A lysine projects from a helix of the target, meeting acidic side chains and a tyrosine on the starting binder. Around it lie other charged residues, a hydrophobic patch and an extended loop. The target is the rRNA small subunit methyltransferase F RNA-binding PUA-like domain-containing protein of a Candidatus Woesearchaeota archaeon, and its partner is an 83-residue minibinder.

Target sequence: MLTIMRNKEIKKILSEIKDQFDCGIKGEHLFLISKNDKVYIANPELQEINTENLKINNTGSYFGKIERAGFRLSIEGSEILDNPKKNILELTDEEFQAYMAGENLMLDEKQENAYKIIKYKKHFIGCGRVSNNVLLNYIPKARRAKENN

Starting binder sequence: MRPERTILLAFPRPRDPEDEAALEALLDRVADRLEERYPDIEAAYIISDKVPERQAAFFGRPFTPEEKAELRRAVEELLRELR

Structure prediction before any mutation:
Amino acid sequence: MLTIMRNKEIKKILSEIKDQFDCGIKGEHLFLISKNDKVYIANPELQEINTENLKINNTGSYFGKIERAGFRLSIEGSEILDNPKKNILELTDEEFQAYMAGENLMLDEKQENAYKIIKYKKHFIGCGRVSNNVLLNYIPKARRAKENN
Amino acid sequence: MRPERTILLAFPRPRDPEDEAALEALLDRVADRLEERYPDIEAAYIISDKVPERQAAFFGRPFTPEEKAELRRAVEELLRELR
């Protein structure tokens, strides 16, 4: 069940995104949250808002998850960042293949422990976390490359 | 524990950014006061170009007509008080 997020909760998430990536997000969104701390965004076309007692269904796009280490953006969430300025990790072709197959990546150069926006060429492909110079992979199983079938 | 019911206050976006910031600050205070007065609800708001006129929506476990009328009145009182 999704519930509408309170504005203090939304501001906390946006502040964490600002701290992590020095940016905001594009567009206007209604924010929803599940019991397991997954955050979703929906279109705020509110012509139906006068319809009282509407239940909130599982609608909208998965935006990210609240975790102890910080807010972890989904693939779709990373795509709506408004000009992120830091903590961007660009992958080589080989790293991209491994990452999309679900592998964690051993990084050649020292990186601070942080969430990183993962970039391949022009595309943001979600958020990974660097821990002890390993990029941890959060690509959902359903979104992984099928080459190993 | 998260309450099962939410009132969402929807406002048209003001043209002037300073007026928008003032509205946001006001709505933060209104939401806090609503939750203090009515511990079984959560209060949220949205300020959007897609909202044609200010309004309230009710989500989650059903509200009675009497509860909705009380909450609408409380919102109006708080908007005047905290302005």
């Amino acid at each position: 069940m999704l519930t509408i997020m309170r504005n203090k909760e939304i501001k906390k998430i946006l502040s964490e995104i600002k701290d992590q990536f020095d940016c905001g997000i594009k567009g206007e969104h209604l924010f929803l949250i599940s019991k397991n701390d997954k955050v979703y965004i929906a279109n705020p076309e509110l012509q139906e808002i006068n319809t009282e007692n509407l239940k909130i269904n599982n609608t909208g796009s998965y935006f990210g998850k609240i975790e102890r280490a910080g807010f972890r953006l989904s693939i779709e969430g990373s795509e709506i960042l408004d000009n992120p300025k830091k903590n961007i990790l660009e992958l080589t072709d080989e790293e991209f293949q491994a990452y999309m197959a679900g592998e964690n990546l051993m990084l050649d150069e020292k990186q601070e422990n942080a969430y990183k926006i993962i970039k391949y060429k022009k595309h943001f492909i979600g958020c990974g976390r660097v821990s002890n110079n390993v990029l941890l992979n959060y690509i959902p199983k359903a979104r992984r490359a099928k080459e190993n079938n | 524990m998260r309450p099962e019911r939410t009132i969402l206050l929807a406002f048209p976006r003001p043209r002037d950014p300073e007026d928008e910031a003032a509205l946001e600050a006001l709505l933060d205070r209104v939401a806090d006061r609503l939750e203090e007065r009515y511990p079984d609800i959560e209060a949220a708001y949205i300020i959007s170009d897609k909202v044609p006129e200010r309004q309230a929506a009710f989500f989650g476990r059903p509200f009675t007509p009497e509860e909705k009328a009380e909450l609408r009145r409380a919102v109006e009182e708080l908007l005047r008080e905290l302005r």

All structures and binding effects described here are computed, not measured. Each step changes binder residues in the best design so far, called the incumbent.

## Step 1: R13Y and Q55V

Loop residue R13 forms a salt bridge with target E28, while Q55, on strand 3, rests against target I49. For R13Y with Q55V, the predicted binding verdict is strongly unfavorable. No reliable pose emerges. Losing the charge pair may contribute, but neither change is tested alone.

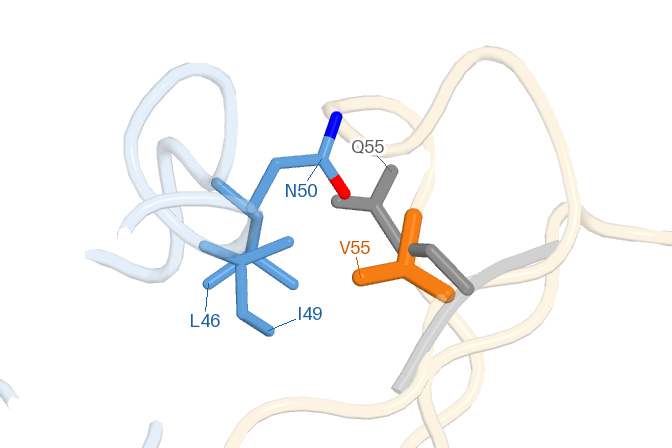
Q55V, overlaid on the incumbent's pose, near target L46, I49 and N50, with the old side chain gray, the new one orange and target residues blue. Each close-up shows one of several predicted models, with close polar atoms joined by dashes; the text counts only contacts that most of the models share.

## Step 2: E36A

E36, on helix 1, has no stable target contact. In the E36A variant, the modelled bond with the target is about as strong as in the incumbent, which stays. Alanine also finds no partner, suggesting a position outside the interface.

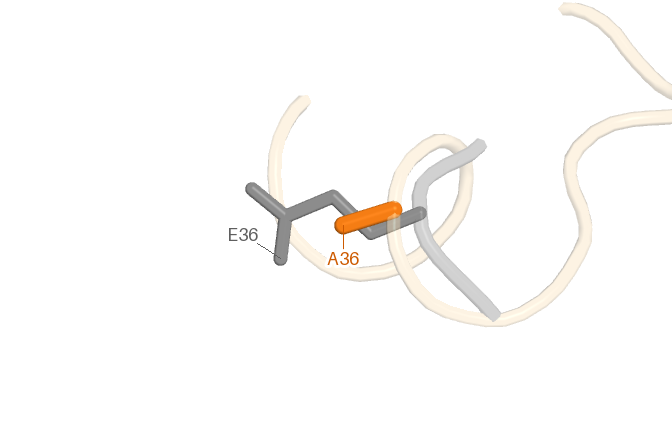
E36A, with no target residue close enough to draw.

## Step 3: I46S

I46, on strand 2, lies against target P44. Relative to the incumbent, I46S weakens the predicted association. Serine loses that contact and only grazes target L46, probably being too small and polar to cover the proline ring.

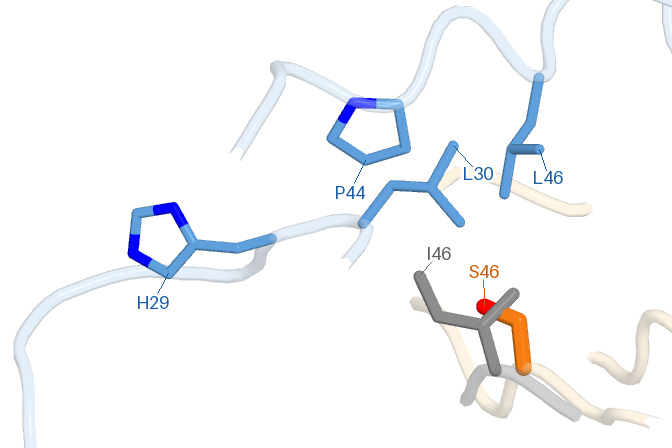
I46S beside target H29, L30, P44 and L46.

## Step 4: I46S and A56M

The same change opposite target P44 is paired with A56M on strand 3, where alanine brushes target I49. The computed outcome for target engagement is a large loss, with no dependable pose. Since serine alone costs less, methionine appears to add harm, perhaps through crowding.

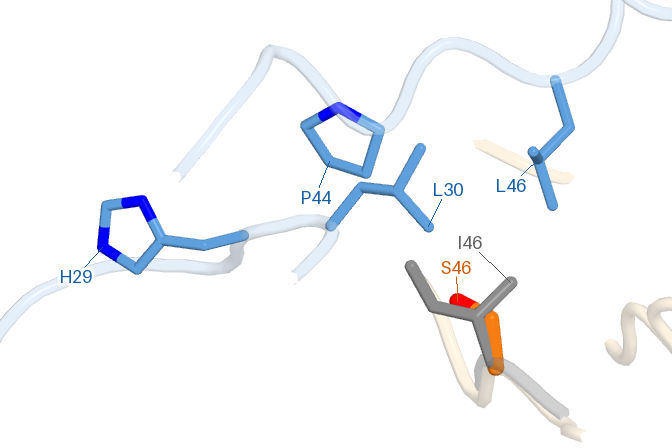
I46S in the double variant, with target H29, L30, P44 and L46.

## Step 5: E35A and K50Y

E35, on helix 1, pairs with target R6, and loop residue K50 hydrogen-bonds to target N43. Carrying E35A and K50Y, the binder is expected to attach about as firmly, so the incumbent stays. Tyrosine packs against target P44 and E45, possibly offsetting the lost salt bridge and Q55's lost contact with target I49.

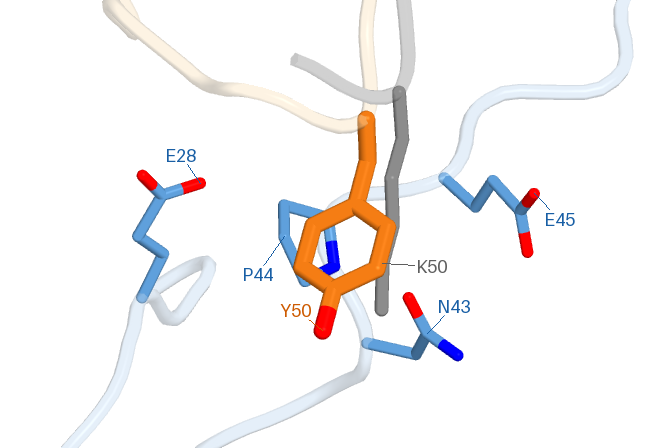
K50Y with target E28, N43, P44 and E45.

## Step 6: F59Y and F63A

F59, on strand 3, sits among target I4, L54 and I56, while loop residue F63 has no lasting target contact. For F59Y with F63A, the predicted verdict is unfavorable. Tyrosine hydrogen-bonds to the backbone of target L2 and touches T3, I4 and I56, while binder I46 leaves target P44. The hydroxyl may disturb the fit, or F63 may support the binder's fold.

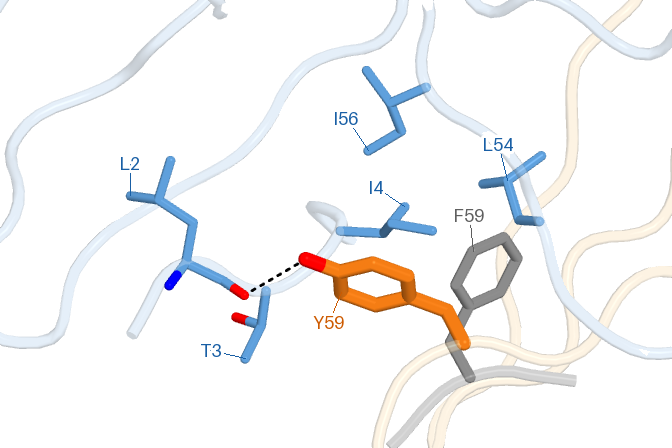
F59Y among target L2, T3, I4, L54 and I56.

## Step 7: A43E and I46V

On strand 2, A43 grazes target R6 and I46 covers target P44. With A43E and I46V, the modelled bond is far weaker than in the incumbent. No trustworthy pose remains to explain this, although a shorter side chain at 46 may again sacrifice packing.

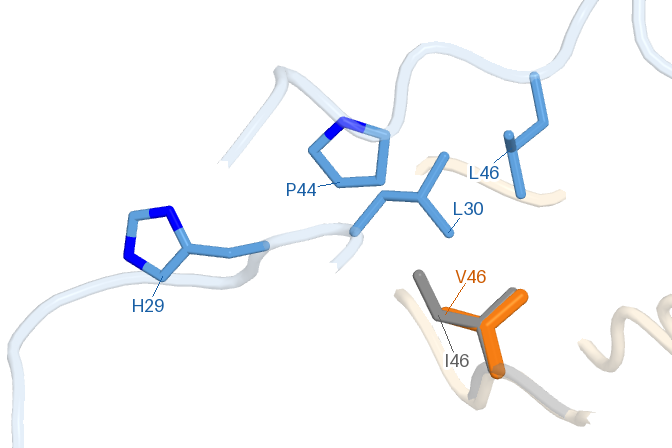
I46V, overlaid on the incumbent's pose, near target H29, L30, P44 and L46.

## Step 8: R13N and R72K

R13 pairs with target E28, and R72, on helix 2, just reaches target E52. Together, R13N and R72K weaken the predicted association. Asparagine keeps a hydrogen bond to E28, and lysine finds no steady partner. Binder I46 gains target L30, but contacts with target K11 and I49 diminish. Glutamate plausibly prefers a charged partner at 13, though R72K may share the blame.

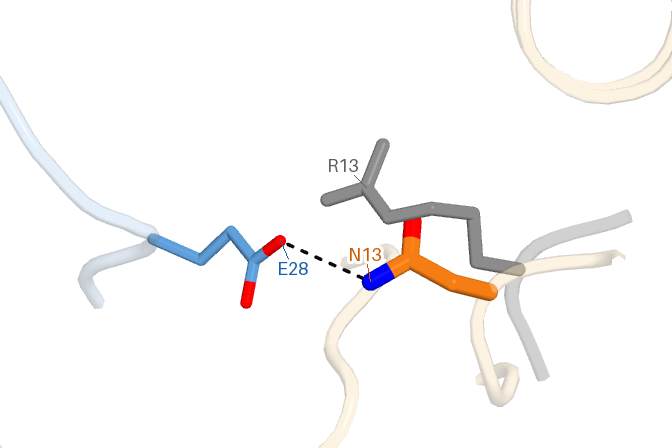
R13N opposite target E28.

## Step 9: R2S and T6L

Loop residue R2 forms a salt bridge with target E9, and T6, on strand 1, lightly touches target I4. The computed outcome of R2S with T6L is a large loss of engagement. The pose is uncertain, so the missing charge pair is only a candidate cause.

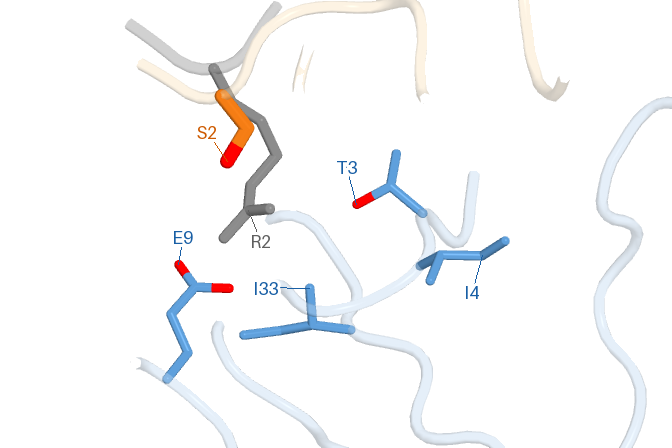
R2S, overlaid on the incumbent's pose, near target T3, I4, E9 and I33.

## Step 10: Y45R and A56V

Y45, on strand 2, meets target N7 through packing and a backbone hydrogen bond, and also hydrogen-bonds to the target's helical lysine, K11. A56 skims target I49. Carrying Y45R and A56V, the binder is expected to attach far less firmly, and it cannot be placed reliably. K11 may repel arginine, although extra bulk at 56 is again suspect.

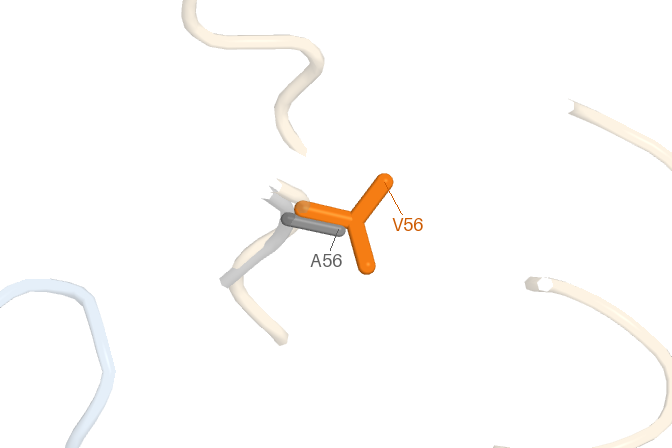
A56V, overlaid on the incumbent's pose, with no target residue near enough to draw.

## Step 11: F59S

F59S removes the ring lying against target I4, L54 and I56. The predicted verdict is favorable, and this variant replaces the starting design as incumbent. Serine still touches I4, and the neighboring binder residue F58 gains a backbone-to-backbone hydrogen bond with target L54. A small side chain probably lets the main chains approach, as phenylalanine and tyrosine may not.

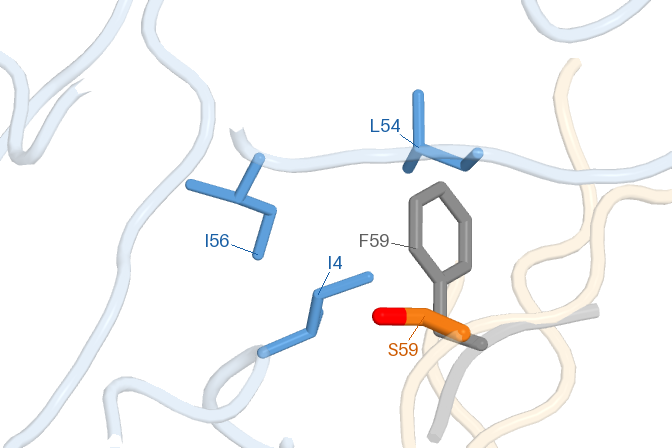
F59S beside target I4, L54 and I56.

## Step 12: L8M and S59F

L8, on strand 1, now contacts target I4 and L30, while S59 touches I4. With L8M and S59F, the modelled bond is weaker than in the incumbent. Methionine keeps only L30, and phenylalanine meets I4 and L54. Binder P62 gains packing against target N53, but hydrogen bonds to target N43 and N53 disappear. This fits a preference for a small residue at 59, though methionine may contribute.

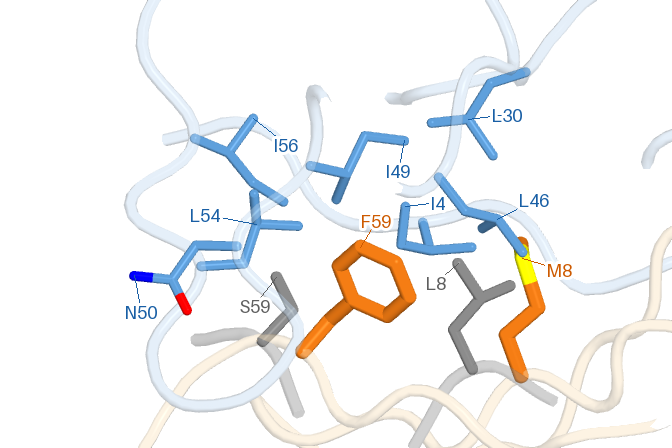
S59F and L8M with target residues including I4, L30, L54 and I56.

## Step 13: E42S and V51A

E42, on strand 2, packs and forms a salt bridge with target R6, while loop residue V51 grazes target L46. E42S and V51A strengthen the predicted association, and both are carried forward. Serine only brushes target I4 and R6, alanine still grazes L46, and binder R2 gains target T3. These contacts do not readily explain the gain.

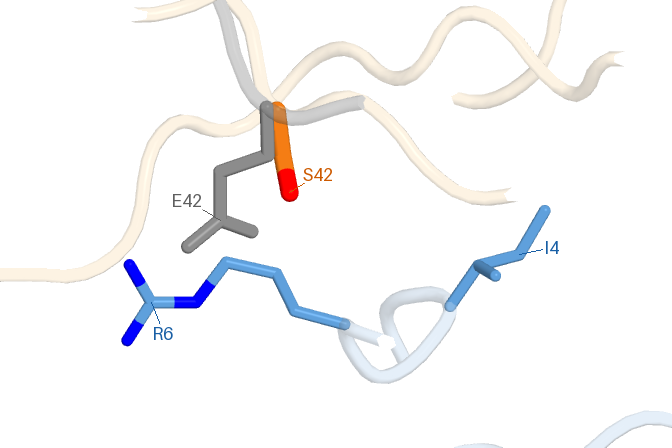
E42S beside target I4 and R6.

## Step 14: R2P and L8D

R2 touches target T3 and I33 and pairs with E9, close to the like-charged R6. Binder L8 contacts target I4, L30 and L54. The computed outcome of R2P with L8D is a large loss, leaving no credible pose. Burying aspartate in a hydrophobic patch is probably costly, as may be losing arginine's contacts.

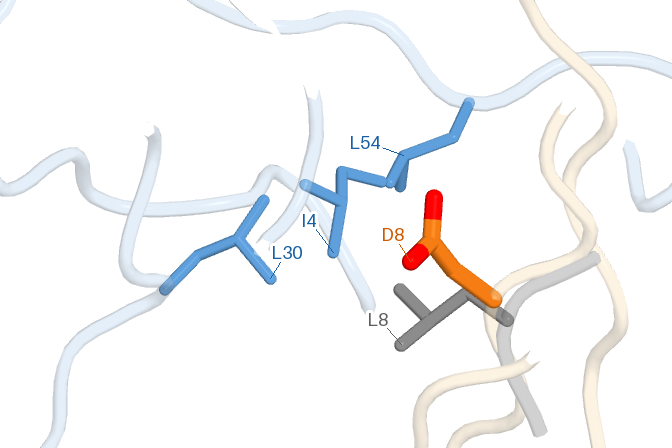
L8D, overlaid on the incumbent's pose, near target I4, L30 and L54.

## Step 15: D49T and A57K

Loop residue D49 makes a backbone hydrogen bond to target E28, placing like charges together. A57, on strand 3, touches target L54. Carrying D49T and A57K, the binder is expected to attach more firmly, and it becomes the incumbent.

Threonine keeps the backbone bond and adds hydrogen bonding and packing with E28. Lysine retains L54 and hydrogen-bonds to target T51 and the backbones of E48 and T51. Binder A10 and A51 also settle against target L46. Relief of repulsion and lysine's reach into the loop could each help.

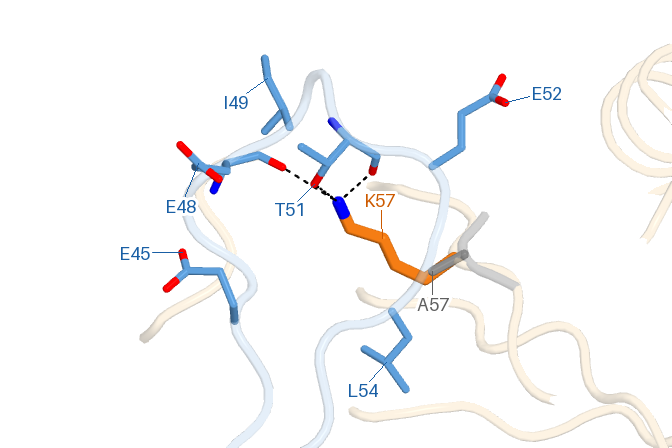
A57K with target E45, E48, I49, T51, E52 and L54.

## Step 16: E24D and Y45E

E24, on helix 1, packs and forms a salt bridge with target K11, while Y45 engages target N7 and K11. For E24D with Y45E, the predicted verdict is strongly unfavorable, and the pose is unresolved. Aspartate may fall short of the lysine, and glutamate probably cannot replace the ring's packing.

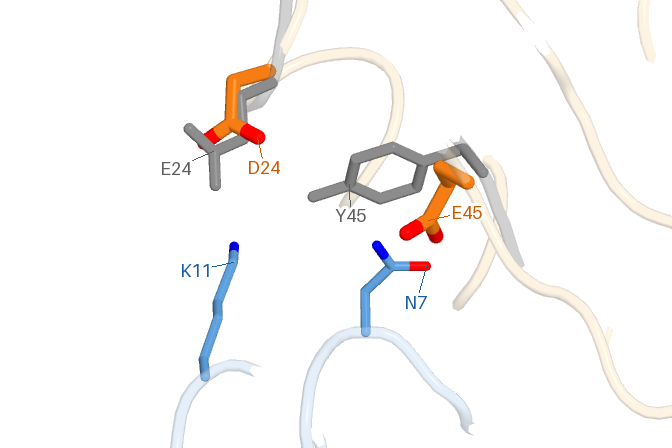
Y45E and E24D, overlaid on the incumbent's pose, near target N7 and K11.

## Step 17: E24R and Y45I

E24R and Y45I replace the same partners of target K11 and N7. In this variant, the modelled bond is far weaker than in the incumbent. The pose shifts: arginine pairs with target E28, binder D32 with K11, and isoleucine touches N7 without tyrosine's hydrogen bonds. Charge reversal beside the lysine may drive the rearrangement.

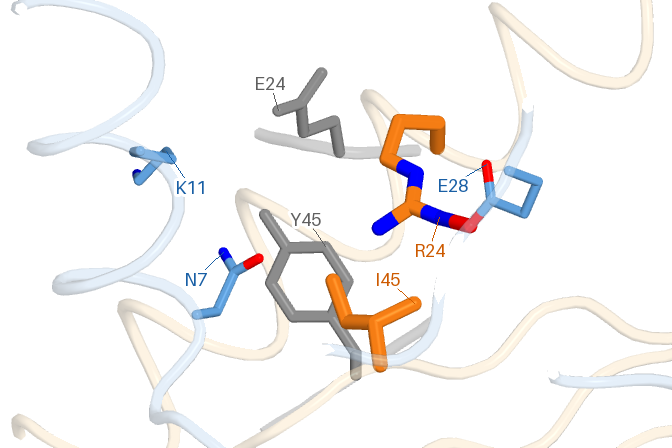
Y45I and E24R with target N7, K11 and E28.

## What the predictions favor

The best design comes from step 15 and carries E42S, D49T, V51A, A57K and F59S. It is predicted to bind far better than the starting design, with a confidently modelled interface.

Final binder sequence: MRPERTILLAFPRPRDPEDEAALEALLDRVADRLEERYPDISAAYIISTKAPERQAKFSGRPFTPEEKAELRRAVEELLRELR

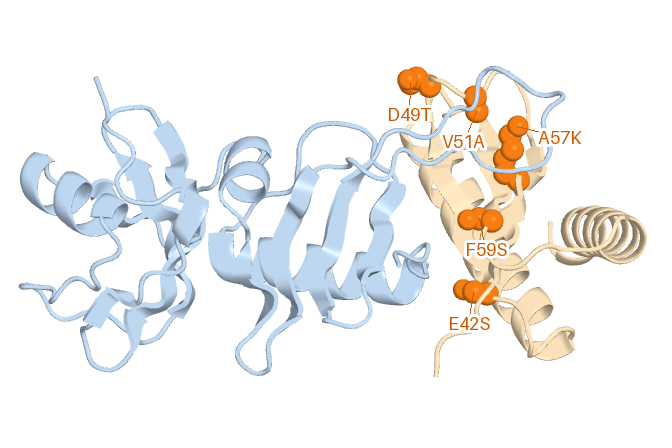
The final complex, with the target pale blue, the binder pale orange and side chains that differ from the start as orange spheres.

The predictions favor matching the target's charges. Binder E24 and D28 face target K11, D32 faces K8, and E35 faces R6, although not every salt bridge to R6 appears necessary. Binder R2 and R13 meet target E9 and E28, while K68 and R72 meet E52. Tyrosine at 45 spans target N7 and K11, and hydrophobic residues at 8 and 46 cover target L30, L54 and P44.

Along the target loop, the predictions favor a small residue at 59, apparently allowing backbone pairing. Lysine at 57 with neutral threonine at 49 is favored as a pair, as is serine at 42 with alanine at 51. Serine at 46 is disfavored on its own. Evidence from combined changes also argues against acid at 8, bulk at 56, and replacing R2, R13, E24 or Y45.